Minibinder variants against ribosomal protein uS7

A tryptophan ends the chain of the target, bacterial small ribosomal subunit protein uS7, and marks one edge of a site made of a helix, the tail after it and a nearby strand. Every structure and binding outcome here is computed, not measured.

Target sequence: MRRRRAPKRPVMPDPVYNSEVVTKFINKVMWDGKKTLAERIVYGAIEKLGEKGEEKGIDLFFKAIENVKPLLEVRSRRVGGATYQVPMEVRPERQQTLSIRWIVDAARNRNERTMVERLANELFDAANERGAAFKKREDTHRMAEANKAFAHYRW

Starting binder: DEFADHARQYIQNILGVARGQGMPEGALAELRARLQELAQGYDSENLTGFFRRARALFEEYMRRYVQ

Modelled complex:
Amino acid sequence: MRRRRAPKRPVMPDPVYNSEVVTKFINKVMWDGKKTLAERIVYGAIEKLGEKGEEKGIDLFFKAIENVKPLLEVRSRRVGGATYQVPMEVRPERQQTLSIRWIVDAARNRNERTMVERLANELFDAANERGAAFKKREDTHRMAEANKAFAHYRW
Amino acid sequence: DEFADHARQYIQNILGVARGQGMPEGALAELRARLQELAQGYDSENLTGFFRRARALFEEYMRRYVQ
């Protein structure tokens, strides 16, 4: 049954950086409703990120998220009896959601001992246009570009 | 494996387009097998190379079975 889309709930800015983006990132890290733990992990990771160079950790954090945002992706479309993968531009809100998801997922798959270290290292790599989350973005673009070759077929 | 997922998705896309254009099921089965074999020679460092070679194989089958 297809549902009418509900209005989105507002996201409160985080108390340290006054950023809705930081809150969304904390929420993605959180599990079992353990928000205080997720906050300590994310704030600790941003602090460690700032220790890696001259840039502020929060600036590197935003740079990492921006670098991982996909502009293009494939979406399935059903036309007649056939299903096609069509390259489509990604809406800005979804770009941010995917970027945060990919960074958190990539960090979870790293081998450092603590989640604080995993996030800090992944964010640093992403801010410098490397790492698994950035590679996910690049491969997503490669898939979309490769599927442009099929755009002229009629359905 | 990330490469395997991308290759599988692209192969499925190719087969979907070919089916939508009327490629016979026997040719689709043969094309699938050849695309899967092609993917074995690639990894995540040459994904674009795989896409290029896979597209060339698709176009060969389209010329042979669909025109």

The binder faces the site with helices 1 and 3. It has 67 residues, so higher numbers always belong to the target.

1. Binder E2, in helix 1, grazes target K136, while F58, in helix 3, rests against target F150 and Y153. After E2D/F58V, how well does this binder bind? Result: Probably less well than before. D2 still grazes K136, but V58 loses Y153, though R55 gains F150. Valine may be too short, but this step does not separate the mutations.

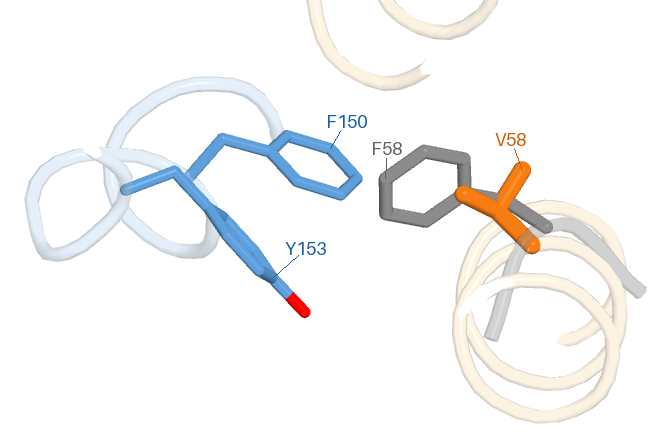
F58V beside target F150 and Y153, with the old side chain gray, the new one orange and target residues blue. Dashes in these pictures mark polar contacts in a single prediction; the text follows the consensus of the predictions, so the two can differ.

2. Y10, in helix 1, touches target M143, A146, N147 and F150 and hydrogen-bonds to the A146 backbone. Does Y10F outperform the best design so far? Result: No, predicted binding is on par, and Y10 stays. F10 gives up the hydrogen bond and M143, suggesting that the ring matters more than the hydroxyl.

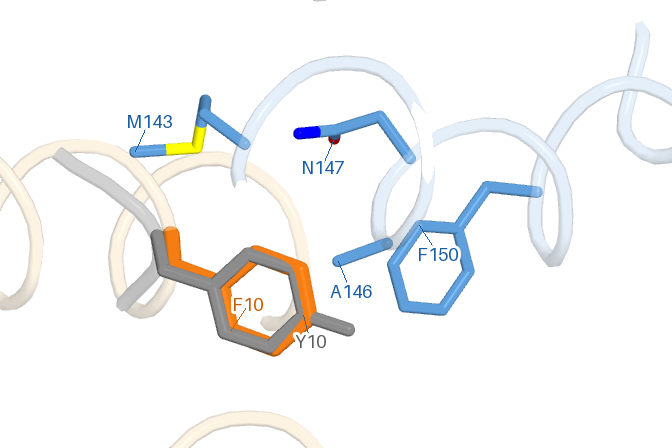
Y10F with target M143, A146, N147 and F150.

3. F51, in helix 3, lies against target R142, M143 and A146. F51W: keep or toss? Result: Toss; predicted binding worsens. W51 has the same partners, but Y10 loses M143 and L47 loses D139. The larger ring may push its neighbours off the target helix.

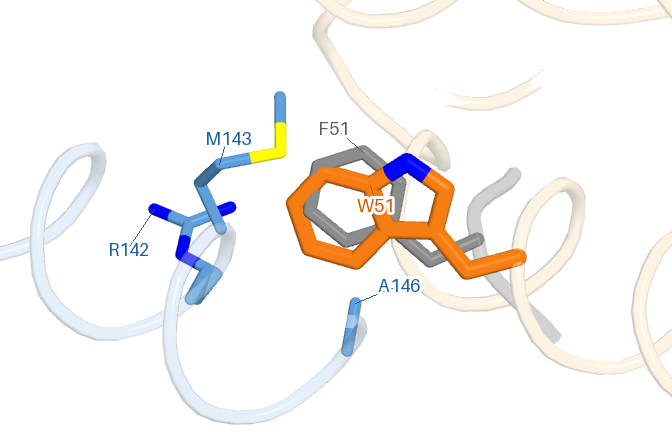
F51W with target R142, M143 and A146.

4. Q9, in helix 1, touches target M143, and F58 spans F150 and Y153. Does Q9T/F58I retain less affinity than the best design so far? Result: Yes, it is predicted to retain less. T9 keeps M143 and adds Q85, while I58, like valine, misses Y153. That loss is a plausible cause, though T9 may contribute.

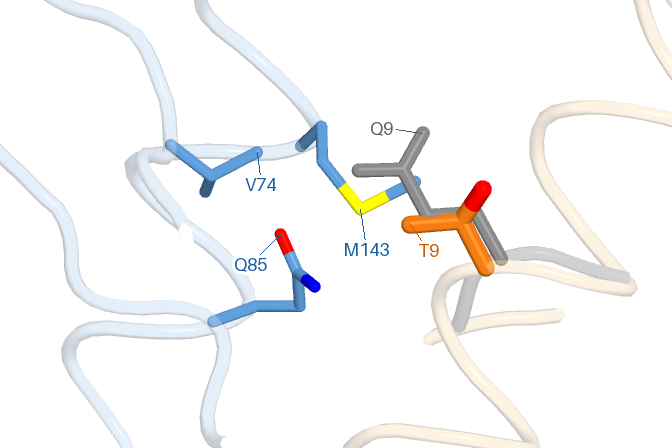
Q9T with target V74, Q85 and M143.

5. F58 sits against the aromatic target residues F150 and Y153. What is the effect of F58M on binding? Result: Neutral, as modelled, so F58 stays. M58 reaches both residues, suggesting that a long, flexible hydrophobic side chain can stand in for the ring.

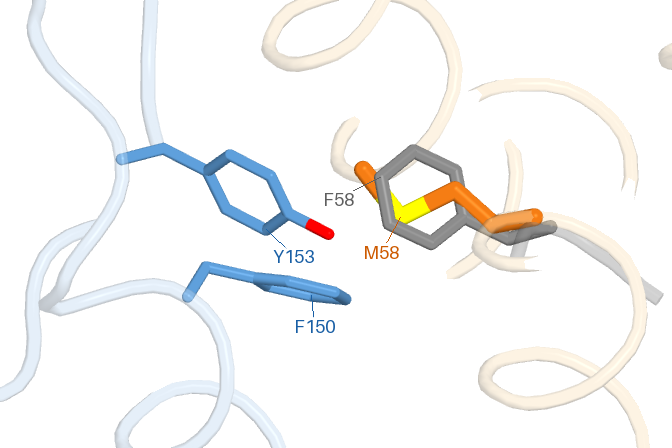
F58M with target F150 and Y153.

6. R55, in helix 3, leans on target A149. What is the net effect of R55K? Result: No net effect is predicted, and R55 stays. Lysine also meets A149, probably because either residue can offer a hydrocarbon stem to its methyl group.

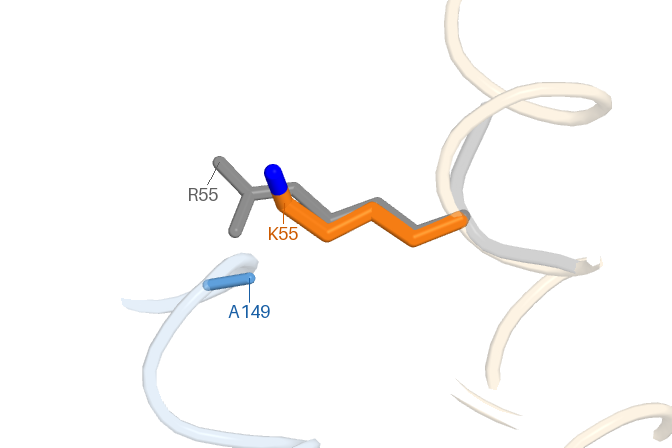
R55K with target A149.

7. G16, in helix 1, only brushes Y84 on the target strand. After G16N, how well does this binder bind? Result: Probably better than before, and the mutation is carried forward. N16 lies against Y84 and hydrogen-bonds to the T83 backbone. Its amide seems to supply a partner for the strand that glycine cannot.

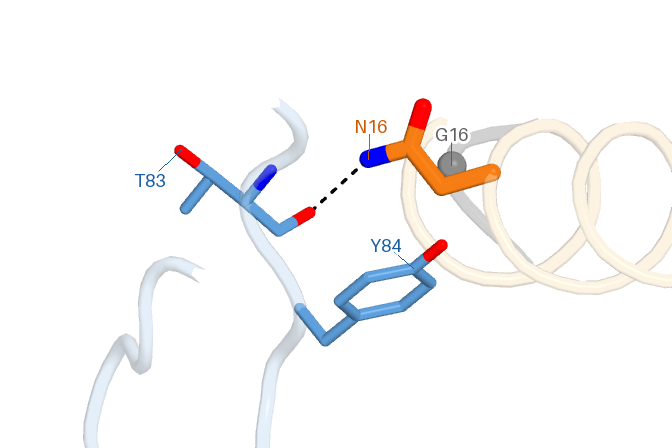
G16N with target T83 and Y84.

8. N13, in helix 1, touches target Q85 and now hydrogen-bonds to its backbone as well as to N147. Does N13R outperform the best design so far? Result: No, it is predicted to underperform by a wide margin. R13 keeps those bonds and meets Y84 and F150, but N16 and V17 lose Y84, and Y10 loses N147. The long, charged side chain probably crowds out its neighbours.

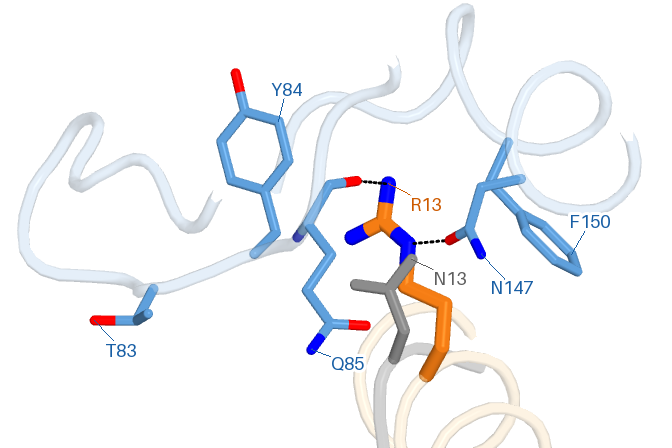
N13R with target T83, Y84, Q85, N147 and F150.

9. Y10 lies along the target helix, bonded to the A146 backbone, and F58 contacts F150 and Y153. Y10F/F58A: keep or toss? Result: Toss; computed binding worsens. F10 keeps its packing without the bond, and A58 has no lasting contact, although E2 gains a salt bridge to K136. Since Y10F alone is neutral in step 2, F58A is the likelier cause.

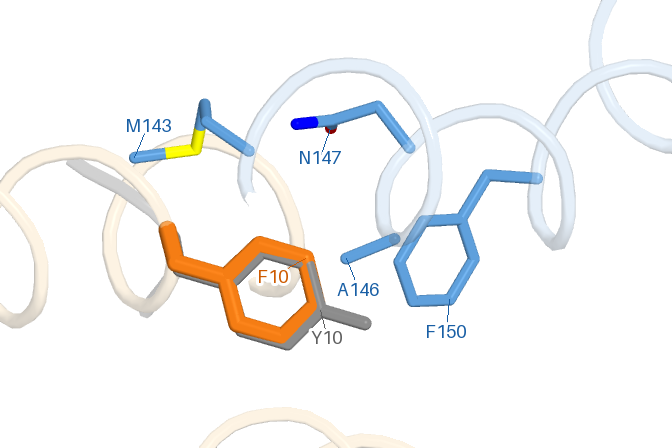
Y10F with target M143, A146, N147 and F150.

10. N13 links the target's Q85 backbone to N147. Does N13Q retain less affinity than the best design so far? Result: No, it is predicted to hold more, and the mutation is carried forward. Q13 preserves those hydrogen bonds and adds F150, although Y10 loses M143. The extra methylene apparently adds reach without arginine's bulk or charge.

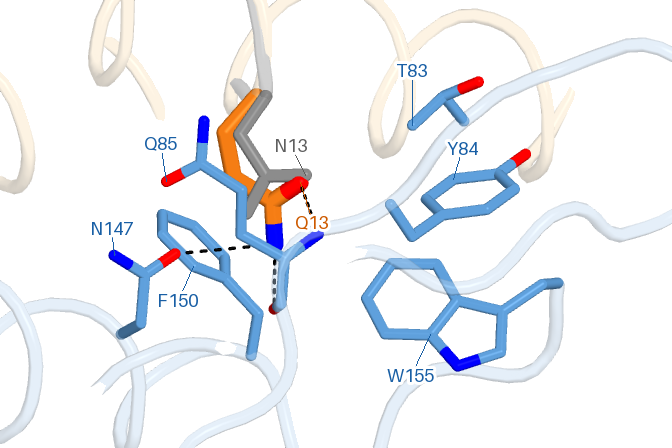
N13Q with target T83, Y84, Q85, N147, F150 and W155.

11. Q21, in helix 1, touches target Y153 and hydrogen-bonds to the R154 backbone, while F58 meets F150 and Y153. What is the effect of Q21F/F58W? Result: Strongly negative, by prediction. F21 keeps Y153 but loses the bond, W58 keeps its partners, and binder M62 loses Y153. The missing bond, crowding by larger rings, or both could be responsible.

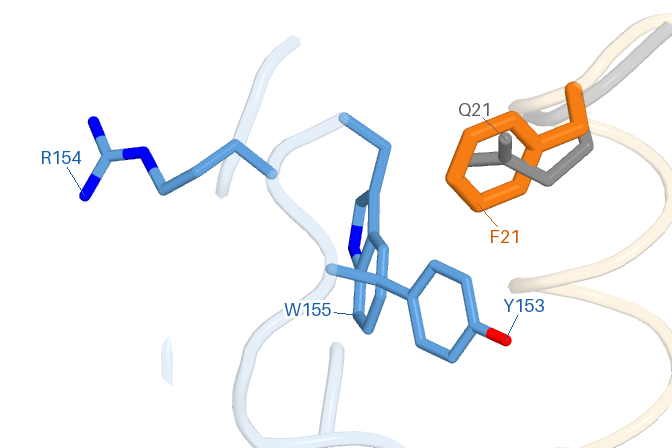
Q21F with target Y153, R154 and W155.

12. I14, in helix 1, shares target F150 with F58, which also touches Y153. What is the net effect of I14F/F58Y? Result: A large net loss in predicted binding. The binder cannot be placed reliably, so contacts offer no explanation. Enlarging both residues may overfill the space around F150.

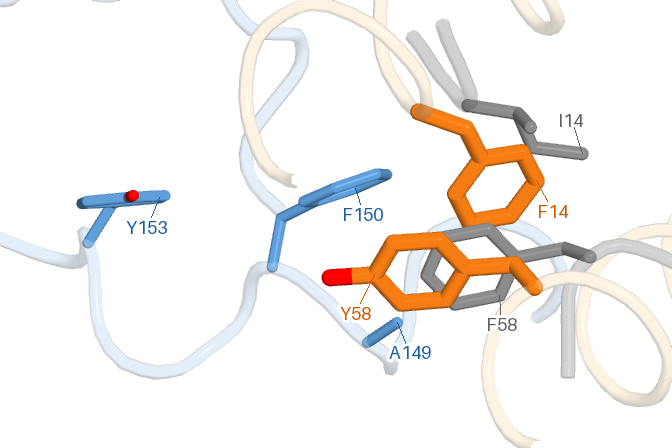
I14F/F58Y with target A149, F150 and Y153.

13. Y10 and Q13 both contact target N147 and F150, and bond to the backbones of A146 and Q85, respectively. After Y10H/Q13R, how well does this binder bind? Result: Probably far less well than before. Its position on the target becomes uncertain. Arginine at 13 is costly by itself in step 8, so it may suffice here; the share of the smaller, more polar H10 is unknown.

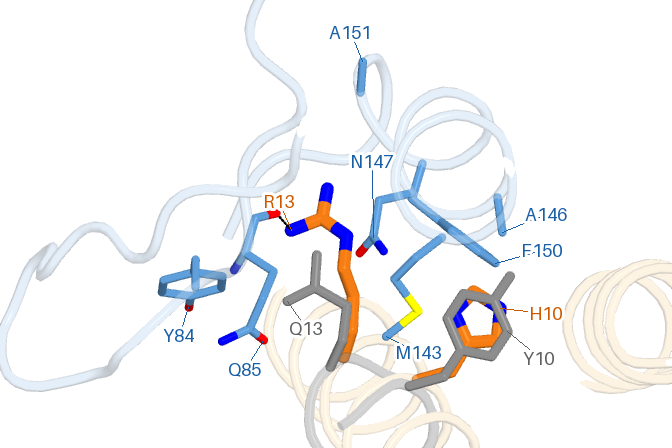
Y10H/Q13R with target Y84, Q85, M143, A146, N147, F150 and A151.

14. H6, in helix 1, rests on target D139 and M143, and R55 on A149. Does H6Y/R55L outperform the best design so far? Result: Yes, it is predicted to, and both mutations are carried forward. Y6 keeps its partners and adds a hydrogen bond to K136, while L55 covers A149 and F150; Q9 loses a contact with Q85. Tyrosine's reach, leucine's fit to a nonpolar patch, or both may explain the gain.

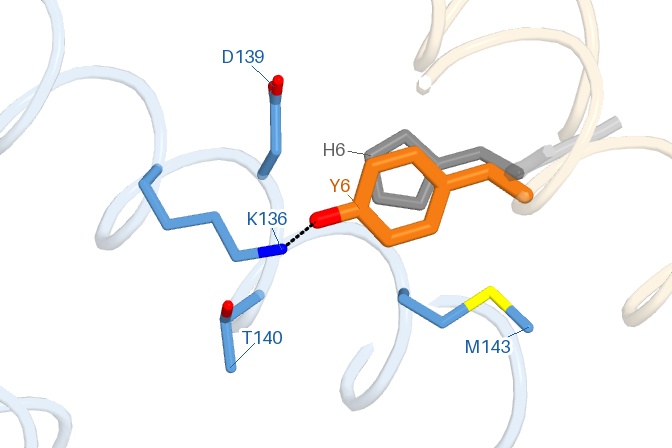
H6Y with target K136, D139, T140 and M143.

15. Y6 engages target K136, D139 and M143, while F51 covers R142, M143 and A146. Y6A/F51R: keep or toss? Result: Toss; predicted binding worsens sharply. No dependable arrangement of the complex emerges. Removing the rings around M143 and bringing a positive charge near R142 could each do harm.

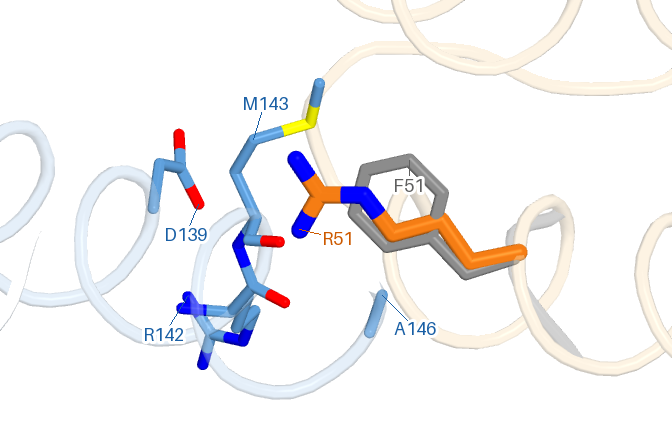
F51R laid onto the earlier design's pose, with target D139, R142, M143 and A146.

16. E45, in a binder loop, skims target K135. Does E45K retain less affinity than the best design so far? Result: No, it is expected to retain about the same, and E45 stays. K45 makes no persistent contact, so this position seems too peripheral for its charge to matter.

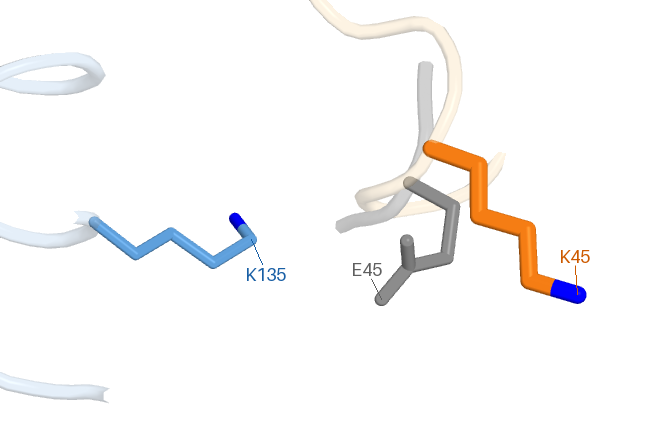
E45K with target K135.

17. T48, in helix 3, hydrogen-bonds to target R142. What is the effect of T48S? Result: Neutral, as computed, so T48 stays. S48 loses the bond and hardly reaches R142, which suggests that the bond contributes little.

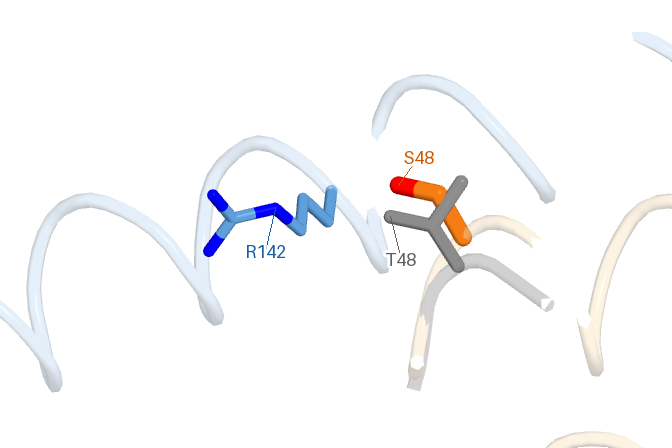
T48S with target R142.

18. T48 bonds to target R142, and L55 lies over A149 and F150. What is the net effect of T48D/L55R? Result: No net effect is predicted, and neither mutation is kept. D48 sits against R142 and forms a salt bridge with it, while R55 keeps A149 but loses F150. A gain may offset a loss, or both changes may matter little.

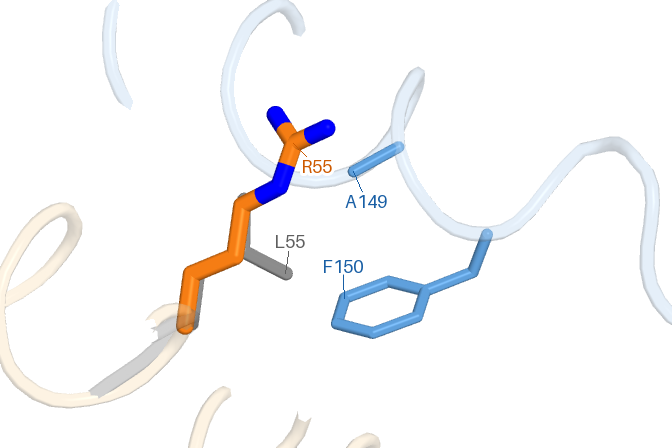
L55R with target A149 and F150.

The best design overall comes from step 14 and carries H6Y/N13Q/G16N/R55L. It is predicted to bind far better than the start, with a confidently modelled interface.

Final binder: DEFADYARQYIQQILNVARGQGMPEGALAELRARLQELAQGYDSENLTGFFRRALALFEEYMRRYVQ

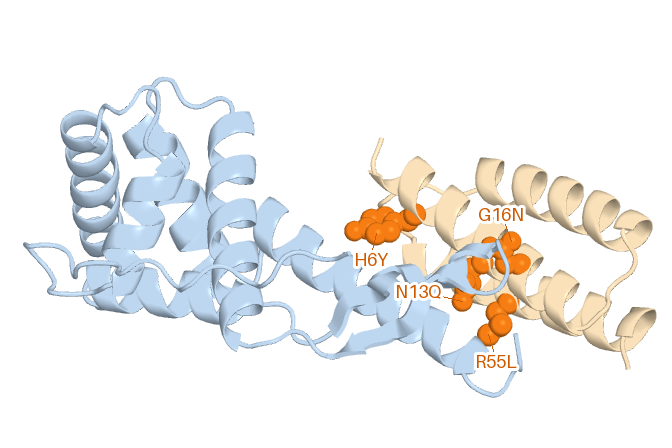
The whole final complex, with the target pale blue, the binder pale orange and side chains that differ from the start as orange spheres.

What does this target want from a binder? The predictions favor a nonpolar surround for target F150 and Y153, built from binder Y10, I14, V17, L55, F58 and M62. Position 10 accepts tyrosine or phenylalanine, and 58 does best with phenylalanine or methionine, which reach both target rings. Along the target helix, they favor phenylalanine at 51, and tyrosine at 6 combined with leucine at 55. Amides suit the places where target backbone is available: glutamine at 13 for Q85, asparagine at 16 for T83 and, less certainly, glutamine at 21 for R154. Positions 45 and 48 appear tolerant.

The predictions disfavor arginine at 13 and tryptophan at 51. From paired mutations, they also argue against short or beta-branched residues at 58, added bulk around target F150 and Y153, and removing the rings at 6 and 51 together.